Side-chain changes in a helical minibinder against a head decoration protein

The target was a head decoration protein from Eubacteriales, possibly a single domain of the full protein. Its binding site consisted mostly of loops, with a few strand residues, and faced the two helices of an 84-residue minibinder. All structures and binding effects described here came from computation, and none was measured.

Target sequence: MSKRLDENLGTVGYDGLIVTNEPVADVVTVTLAASQGVLARGTVITGTAGGEMSAAAAALAATKAVYILADETDTGTGAAVTATAYRTGHFARNKLSTDGSYTLVAADEEIMRNAGILLSDALDY

Starting binder sequence: HRHERKKRIRKKIKRARQQIRNFRIMIRDARQKIKAVKKELKKGGDKEKYKKKLKMYQKQLKRKLAEKKHFEKILKKLKRELRA

This is the structural model for those sequences.
Amino acid sequence: MSKRLDENLGTVGYDGLIVTNEPVADVVTVTLAASQGVLARGTVITGTAGGEMSAAAAALAATKAVYILADETDTGTGAAVTATAYRTGHFARNKLSTDGSYTLVAADEEIMRNAGILLSDALDY
Amino acid sequence: HRHERKKRIRKKIKRARQQIRNFRIMIRDARQKIKAVKKELKKGGDKEKYKKKLKMYQKQLKRKLAEKKHFEKILKKLKRELRA
């Protein structure tokens, strides 16, 4: 029996956050507000464009920037920190996080889609 | 149509190359962070803090290398499909 083509057997060590490269997950440097603890890779972050980003704690606003945090980042207790984030991409819905108190809803996903961030469900392993 | 199939495959190749480039940038940045932490460890400061950071950055680098390799395999497969 041959391997199924829908299995990504070349992804040993791959965490599954990026589902496909359609669209490409473009990377940028962003600034994170301090005092948010350690933010996980896959955290939905948002804020005024060019300003400090925070983990989503409420419904996203269409007028604000949104990104997916690319790497676990300790925001410390002092000055804002820089971090790598995805501004576009195709991500597994179940690998995303917020500030821990908010759950993304369909309206948030539409704002993300308009920003170039597509979500889909990952298959169970 | 064969023409439309090849056009679609070429578009996928372009995306895979761009994704691989993005991973190259992130790998470079991760290696720079690892180098910086190793420098701090040699200074003999807060060793437990920097050992934790080193392990974190090495794990991040390993993931990025695996993700890049994944898309390199996709690119290779797409190039074969284009020639078929």

In the starting model, the binder's first helix lay along target residues I18, N21, E22, V24, A25, V27, T84 and Y86. The second helix met the target's loops around G13 to N21, along with its R41, D71 and E72. A script chose the changes, all in the binder, and each trial was built on and compared with the best design so far.

Trial 1 made the change Q18V in the first helix, where the glutamine rested against target V24. The predicted effect was neutral, and the change was not kept. Valine touched the same residue, suggesting that a short nonpolar side chain served this contact about as well as glutamine.

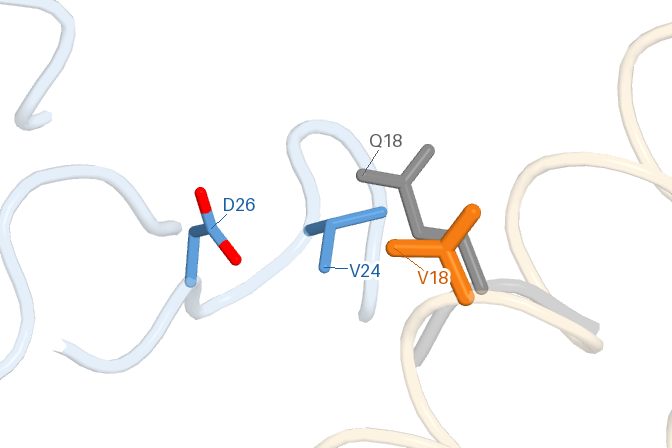
Q18V near target V24 and D26, with the old side chain in gray, the new one in orange and the target's residues in blue. In every panel, a dashed line is a polar contact in that particular model; the discussion ignores those that don't recur across predictions.

Trial 2 combined M26T/Q60S. Binder M26 lay on target V27, T84 and Y86, while Q60, in the second helix, touched target D71 and hydrogen-bonded to the backbone of E72. The pair was predicted to destabilize the complex and was dropped. Threonine no longer reached Y86, serine traded the backbone bond for a hydrogen bond to D71, and binder R15 left target V24. The shorter side chains probably covered the surface less well, though their effects could not be separated.

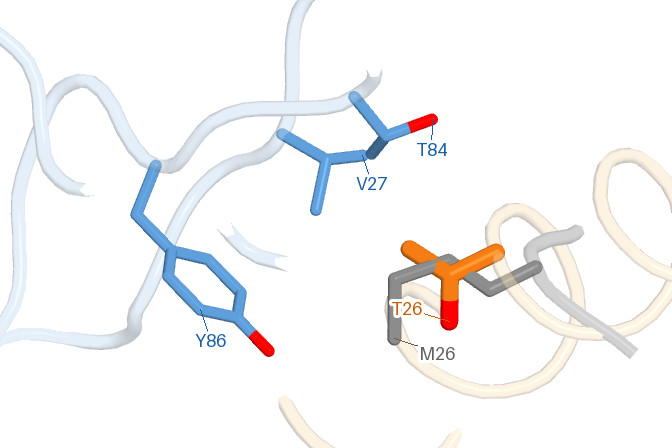
M26T beside target V27, T84 and Y86.

Trial 3 introduced E67D in the second helix. The glutamate touched target Y14 and formed a salt bridge with R41, close to the like charge of D15. The result was a predicted gain, and this became the best design so far. Aspartate gave up Y14 but kept the salt bridge and remained near D15. Binder K59 gained a salt bridge with target E72, and binder R63 exchanged its bridge to target D71 for a hydrogen bond to the G13 backbone. The shorter acid may have let its neighbors settle more favorably.

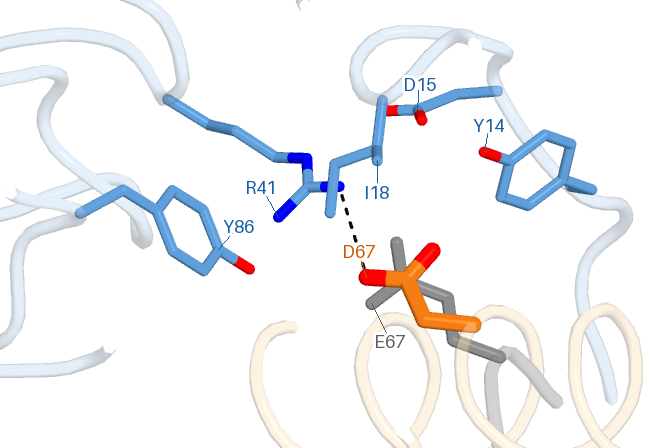
E67D among target Y14, D15, I18, R41 and Y86.

Trial 4 tested Q19F in the first helix, where glutamine contacted target N21, V24 and A25 and hydrogen-bonded to the A25 backbone. The predicted effect was strongly negative, and Q19 stayed. The variant could not be placed reliably on the target. Phenylalanine cannot supply that side-chain hydrogen bond, and its ring may also have been too bulky.

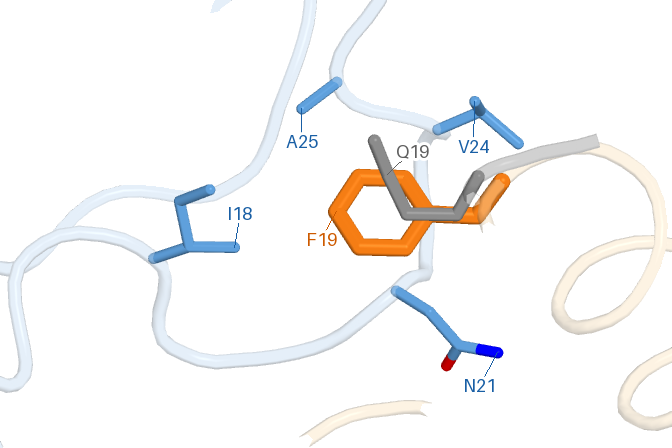
Q19F with target I18, N21, V24 and A25.

In trial 5, F71Q replaced a second-helix ring that lay against target I18, T20 and N21. Predicted stability was essentially unchanged, and phenylalanine was retained. Glutamine formed a hydrogen bond to N21, which may have offset the lost packing, including that of binder F23 on target I18.

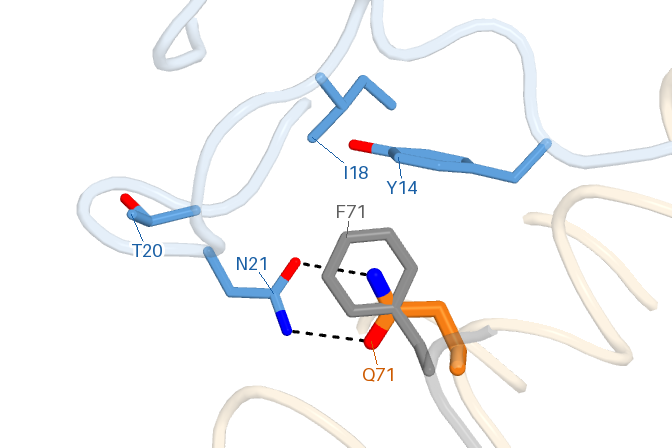
F71Q near target Y14, I18, T20 and N21.

Trial 6 paired N22F/H70M. Binder N22, in the first helix, hydrogen-bonded to the backbone of target A25, and H70, in the second, leaned on target Y14. A large predicted loss followed, and neither change was kept. The binder shifted, bringing F22 onto target V27 and V28 and leaving M70 only grazing A25. Binder Q19 and F23 now met target V27, while binder R15 lost target V24 and its salt bridge with E22. The new packing apparently did not repay the displacement, which could have come from either change.

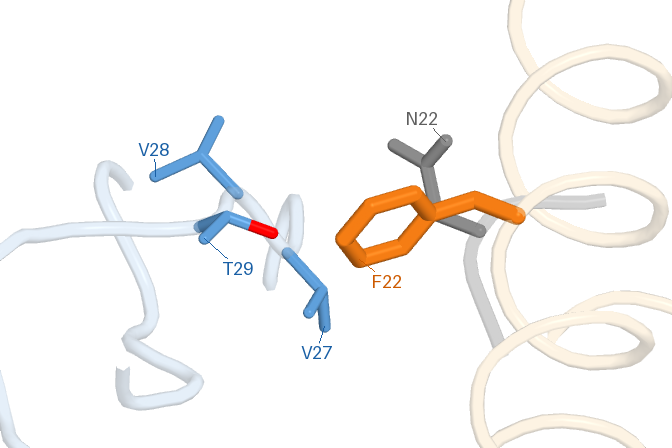
N22F with target V27, V28 and T29, the two designs superimposed.

Trial 7 made Q58F at a second-helix position touching target L9. No appreciable change in stability was predicted, so Q58 remained. The ring also touched L9, and extra hydrophobic surface seemed to add little there.

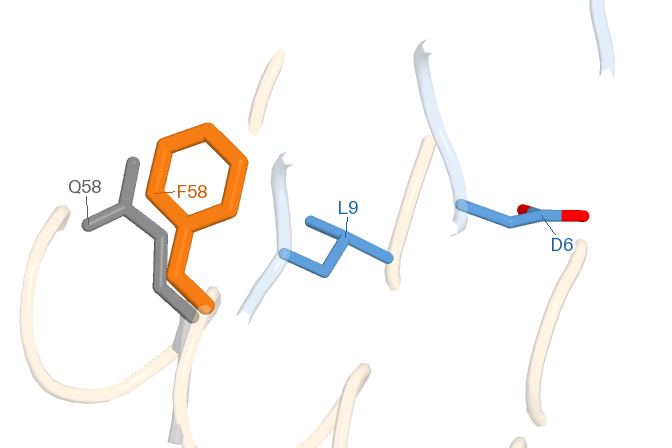
Q58F beside target D6 and L9.

Trial 8 tested L61Q, one helical turn away, where leucine also contacted target L9. The predicted effect was neutral, and the change was set aside. Glutamine made no consistent contact with the target, implying that the leucine's contact had contributed little.

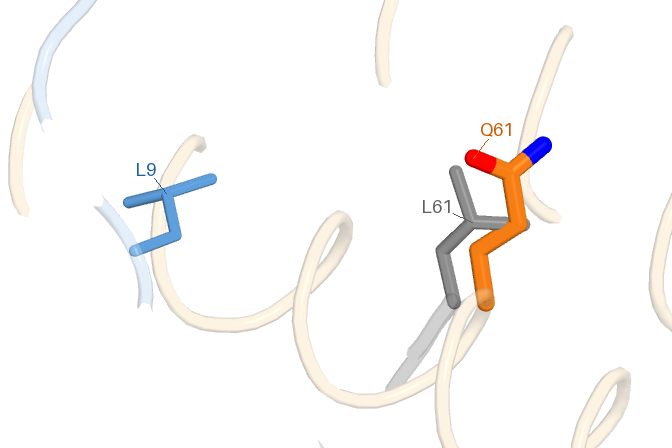
L61Q next to target L9.

Trial 9 introduced F71M in place of the ring on target I18, T20 and N21. This was predicted to destabilize the complex greatly and was discarded. Methionine kept only N21. Binder R63 picked up target V12, but binder R15 lost its packing and salt bridge with target E22. Methionine offered neither the ring's broad face nor glutamine's hydrogen bond, which may explain why it fared worse than both.

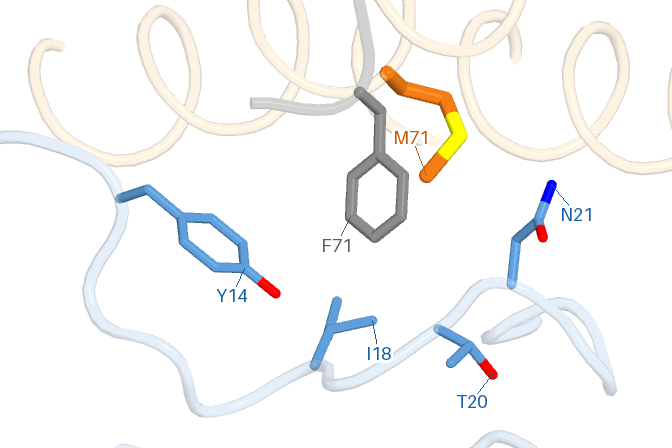
F71M near target Y14, I18, T20 and N21.

In trial 10, K59E reversed the charge of a second-helix lysine that formed a salt bridge with target E72. There was no clear predicted gain or loss, and lysine stayed. Glutamate lost the bridge and merely brushed target V12. The ion pair was probably worth little, as is common where water competes for the charges.

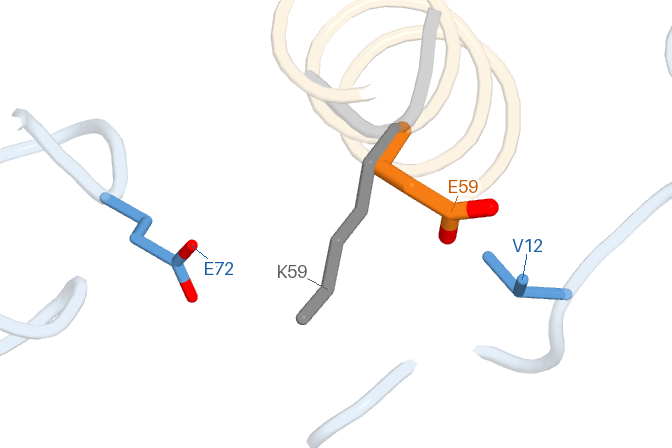
K59E with target V12 and E72.

Trial 11 combined F23Y/M26A in the first helix. Binder F23 touched target I18, and M26 at this stage lay on target V27 and T84. The predicted effect was strongly negative, and both changes were dropped. The binder adopted a different pose, with Y23 on target V27 and A26 scarcely reaching T29 and T84. Removing most of the methionine may have loosened this hydrophobic patch, but the added tyrosine hydroxyl could also have been responsible.

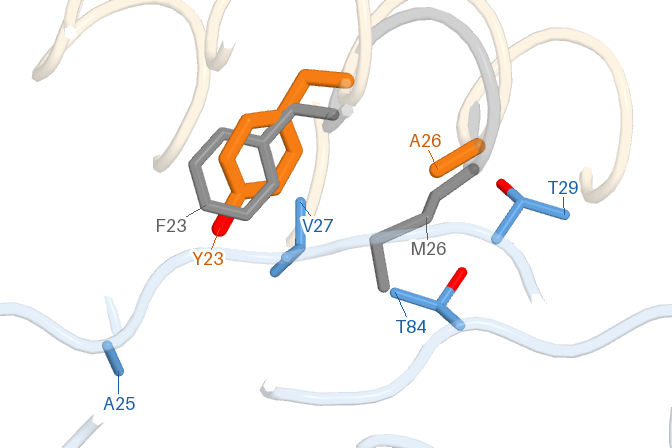
F23Y/M26A with target A25, V27, T29 and T84, the two designs superimposed.

Trial 12 made N22Q/D67G, altering the binder's asparagine bonded to the target A25 backbone and its aspartate paired with target R41 near D15. The outcome was a large predicted loss, and the pair was not carried forward. No dependable binding pose emerged. Glycine cannot form the salt bridge and tends to weaken helices, making it a plausible cause, although the longer amide at position 22 was not tested alone.

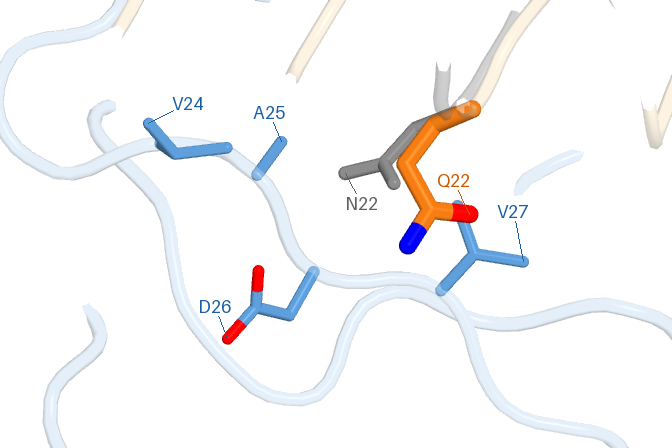
N22Q superimposed on the earlier design, near target V24, A25, D26 and V27.

Trial 13 tested Q19I, replacing the glutamine that lay against target N21, V24 and A25 and bonded to the A25 backbone. It was predicted to destabilize the complex severely, so Q19 was kept. As with phenylalanine, the binder's placement was uncertain. Similar results from two differently shaped nonpolar residues pointed to the lost hydrogen bond as the likely shared cause.

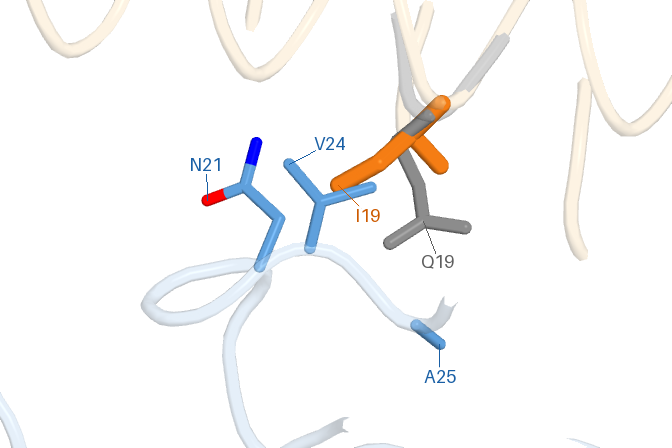
Q19I superimposed on the earlier design, near target N21, V24 and A25.

Trial 14 introduced Q60N at the glutamine that touched target D71 and hydrogen-bonded to the E72 backbone. The change was predicted to stabilize the complex and joined E67D in the best design so far. Asparagine preserved both interactions, and binder M56 now packed against target E72, T73 and D74. The shorter amide may have drawn the helix closer to this loop while keeping the backbone bond that serine had lost.

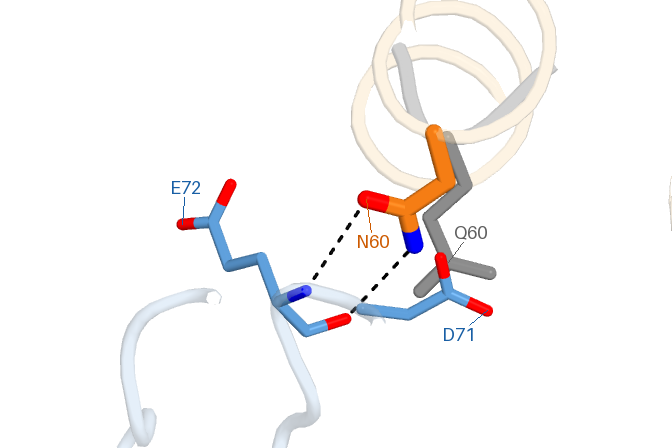
Q60N beside target D71 and E72.

Trial 15 made K62R in the second helix, where lysine touched target G10. The predicted effect was negligible, and the change was not adopted. Arginine lay on target V12 instead, apparently an even exchange between two long, positively charged side chains.

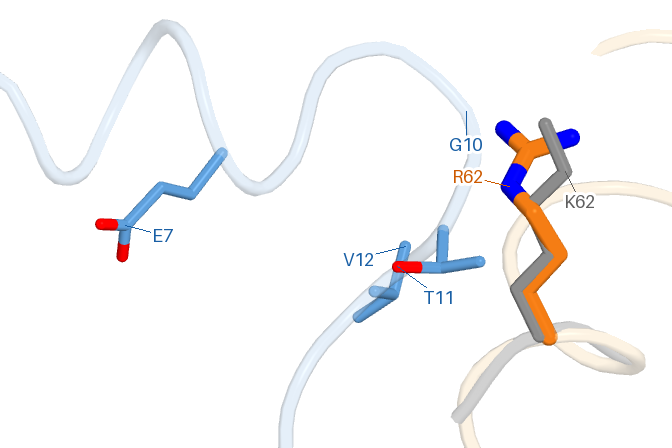
K62R near target E7, G10, T11 and V12.

Trial 16 repeated F71M, now in the design carrying N60, with the ring still on target I18, T20 and N21. The predicted loss was again large, and F71 remained. Methionine once more touched only N21. This time no contact was lost elsewhere, suggesting that the cost arose at position 71 itself.

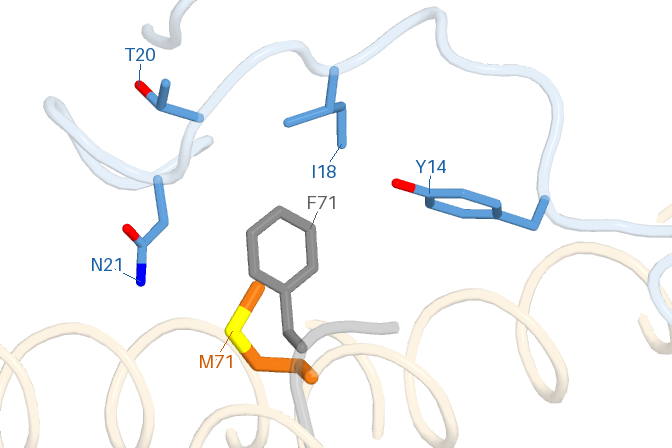
F71M in the N60 design, with target Y14, I18, T20 and N21.

Trial 17 paired N22I/R63H. Binder N22 hydrogen-bonded to the target A25 backbone, and R63, in the second helix, by now only packed against target D15. The predicted effect was positive, and both changes entered the best design so far. Isoleucine gave up the hydrogen bond and lay on target D26 and V27, while histidine contacted target V12, D15 and R41. Binder K62 gained target L9 and binder A66 gained target Y14, although binder Q19 lost target V24. Better packing on the strand, or less positive charge near R41, could have accounted for the gain, but neither change was isolated.

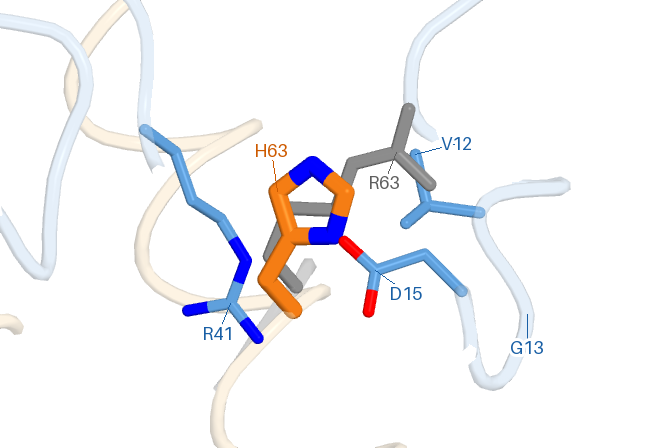
R63H among target V12, G13, D15 and R41.

Trial 18 combined K55F/H63L in the second helix. Binder K55 touched target L9, and H63 contacted target V12, D15 and R41. Predicted stability stayed about level, and the pair was not kept. Phenylalanine remained on L9, and leucine held V12 and D15 but not R41. Unless the two effects canceled, neither position was very sensitive to these nonpolar replacements.

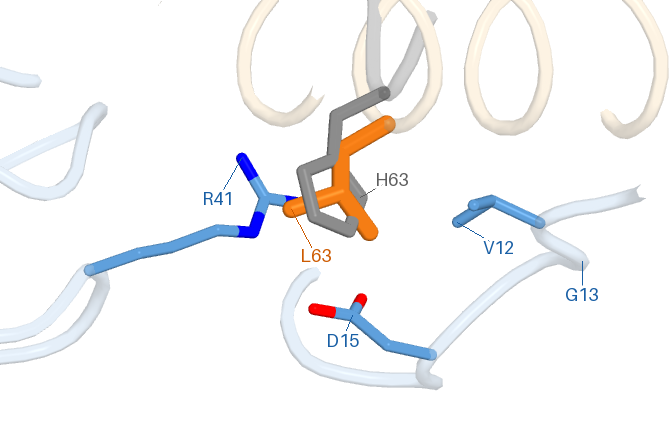
H63L among target V12, G13, D15 and R41.

The best design overall was that of trial 17, carrying N22I/Q60N/R63H/E67D. It showed a large predicted gain over the start, and its interface was modelled with confidence.

Final binder sequence: HRHERKKRIRKKIKRARQQIRIFRIMIRDARQKIKAVKKELKKGGDKEKYKKKLKMYQKNLKHKLADKKHFEKILKKLKRELRA

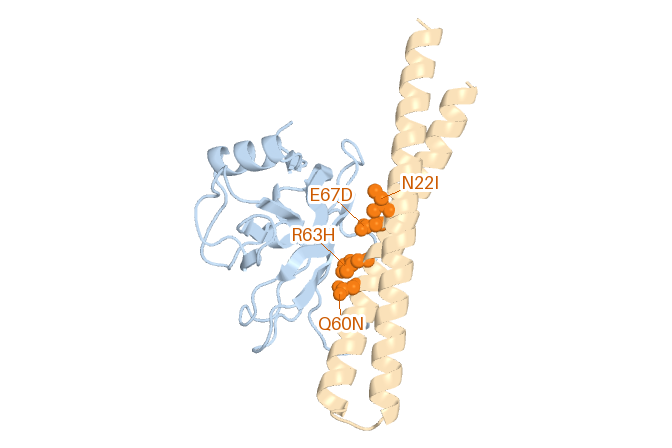
The final complex, with the target in pale blue, the binder in pale orange and the side chains that differ from the start as orange spheres.

On the binder's first helix, the predictions favored glutamine at 19, bonded to the target A25 backbone, and disfavored nonpolar replacements there. They also favored keeping F23 on target I18 and the long M26 on target V27 and Y86, and accepted isoleucine at 22 against the strand, although these positions were changed only in pairs. Binder R15 kept its salt bridge to target E22 in the best design.

On the second helix, the predictions favored short polar side chains that preserved existing bonds: asparagine at 60 for the target E72 backbone and aspartate at 67 for target R41. Histidine or leucine appeared acceptable at 63. Position 71 suited phenylalanine on target I18, T20 and N21, or glutamine bonded to N21, while binder positions 18, 55, 58, 59, 61 and 62 seemed indifferent to the changes tried. The predictions argued against methionine at 71 and, less certainly because the changes came in pairs, against N22F/H70M, small residues at 26 and glycine at 67.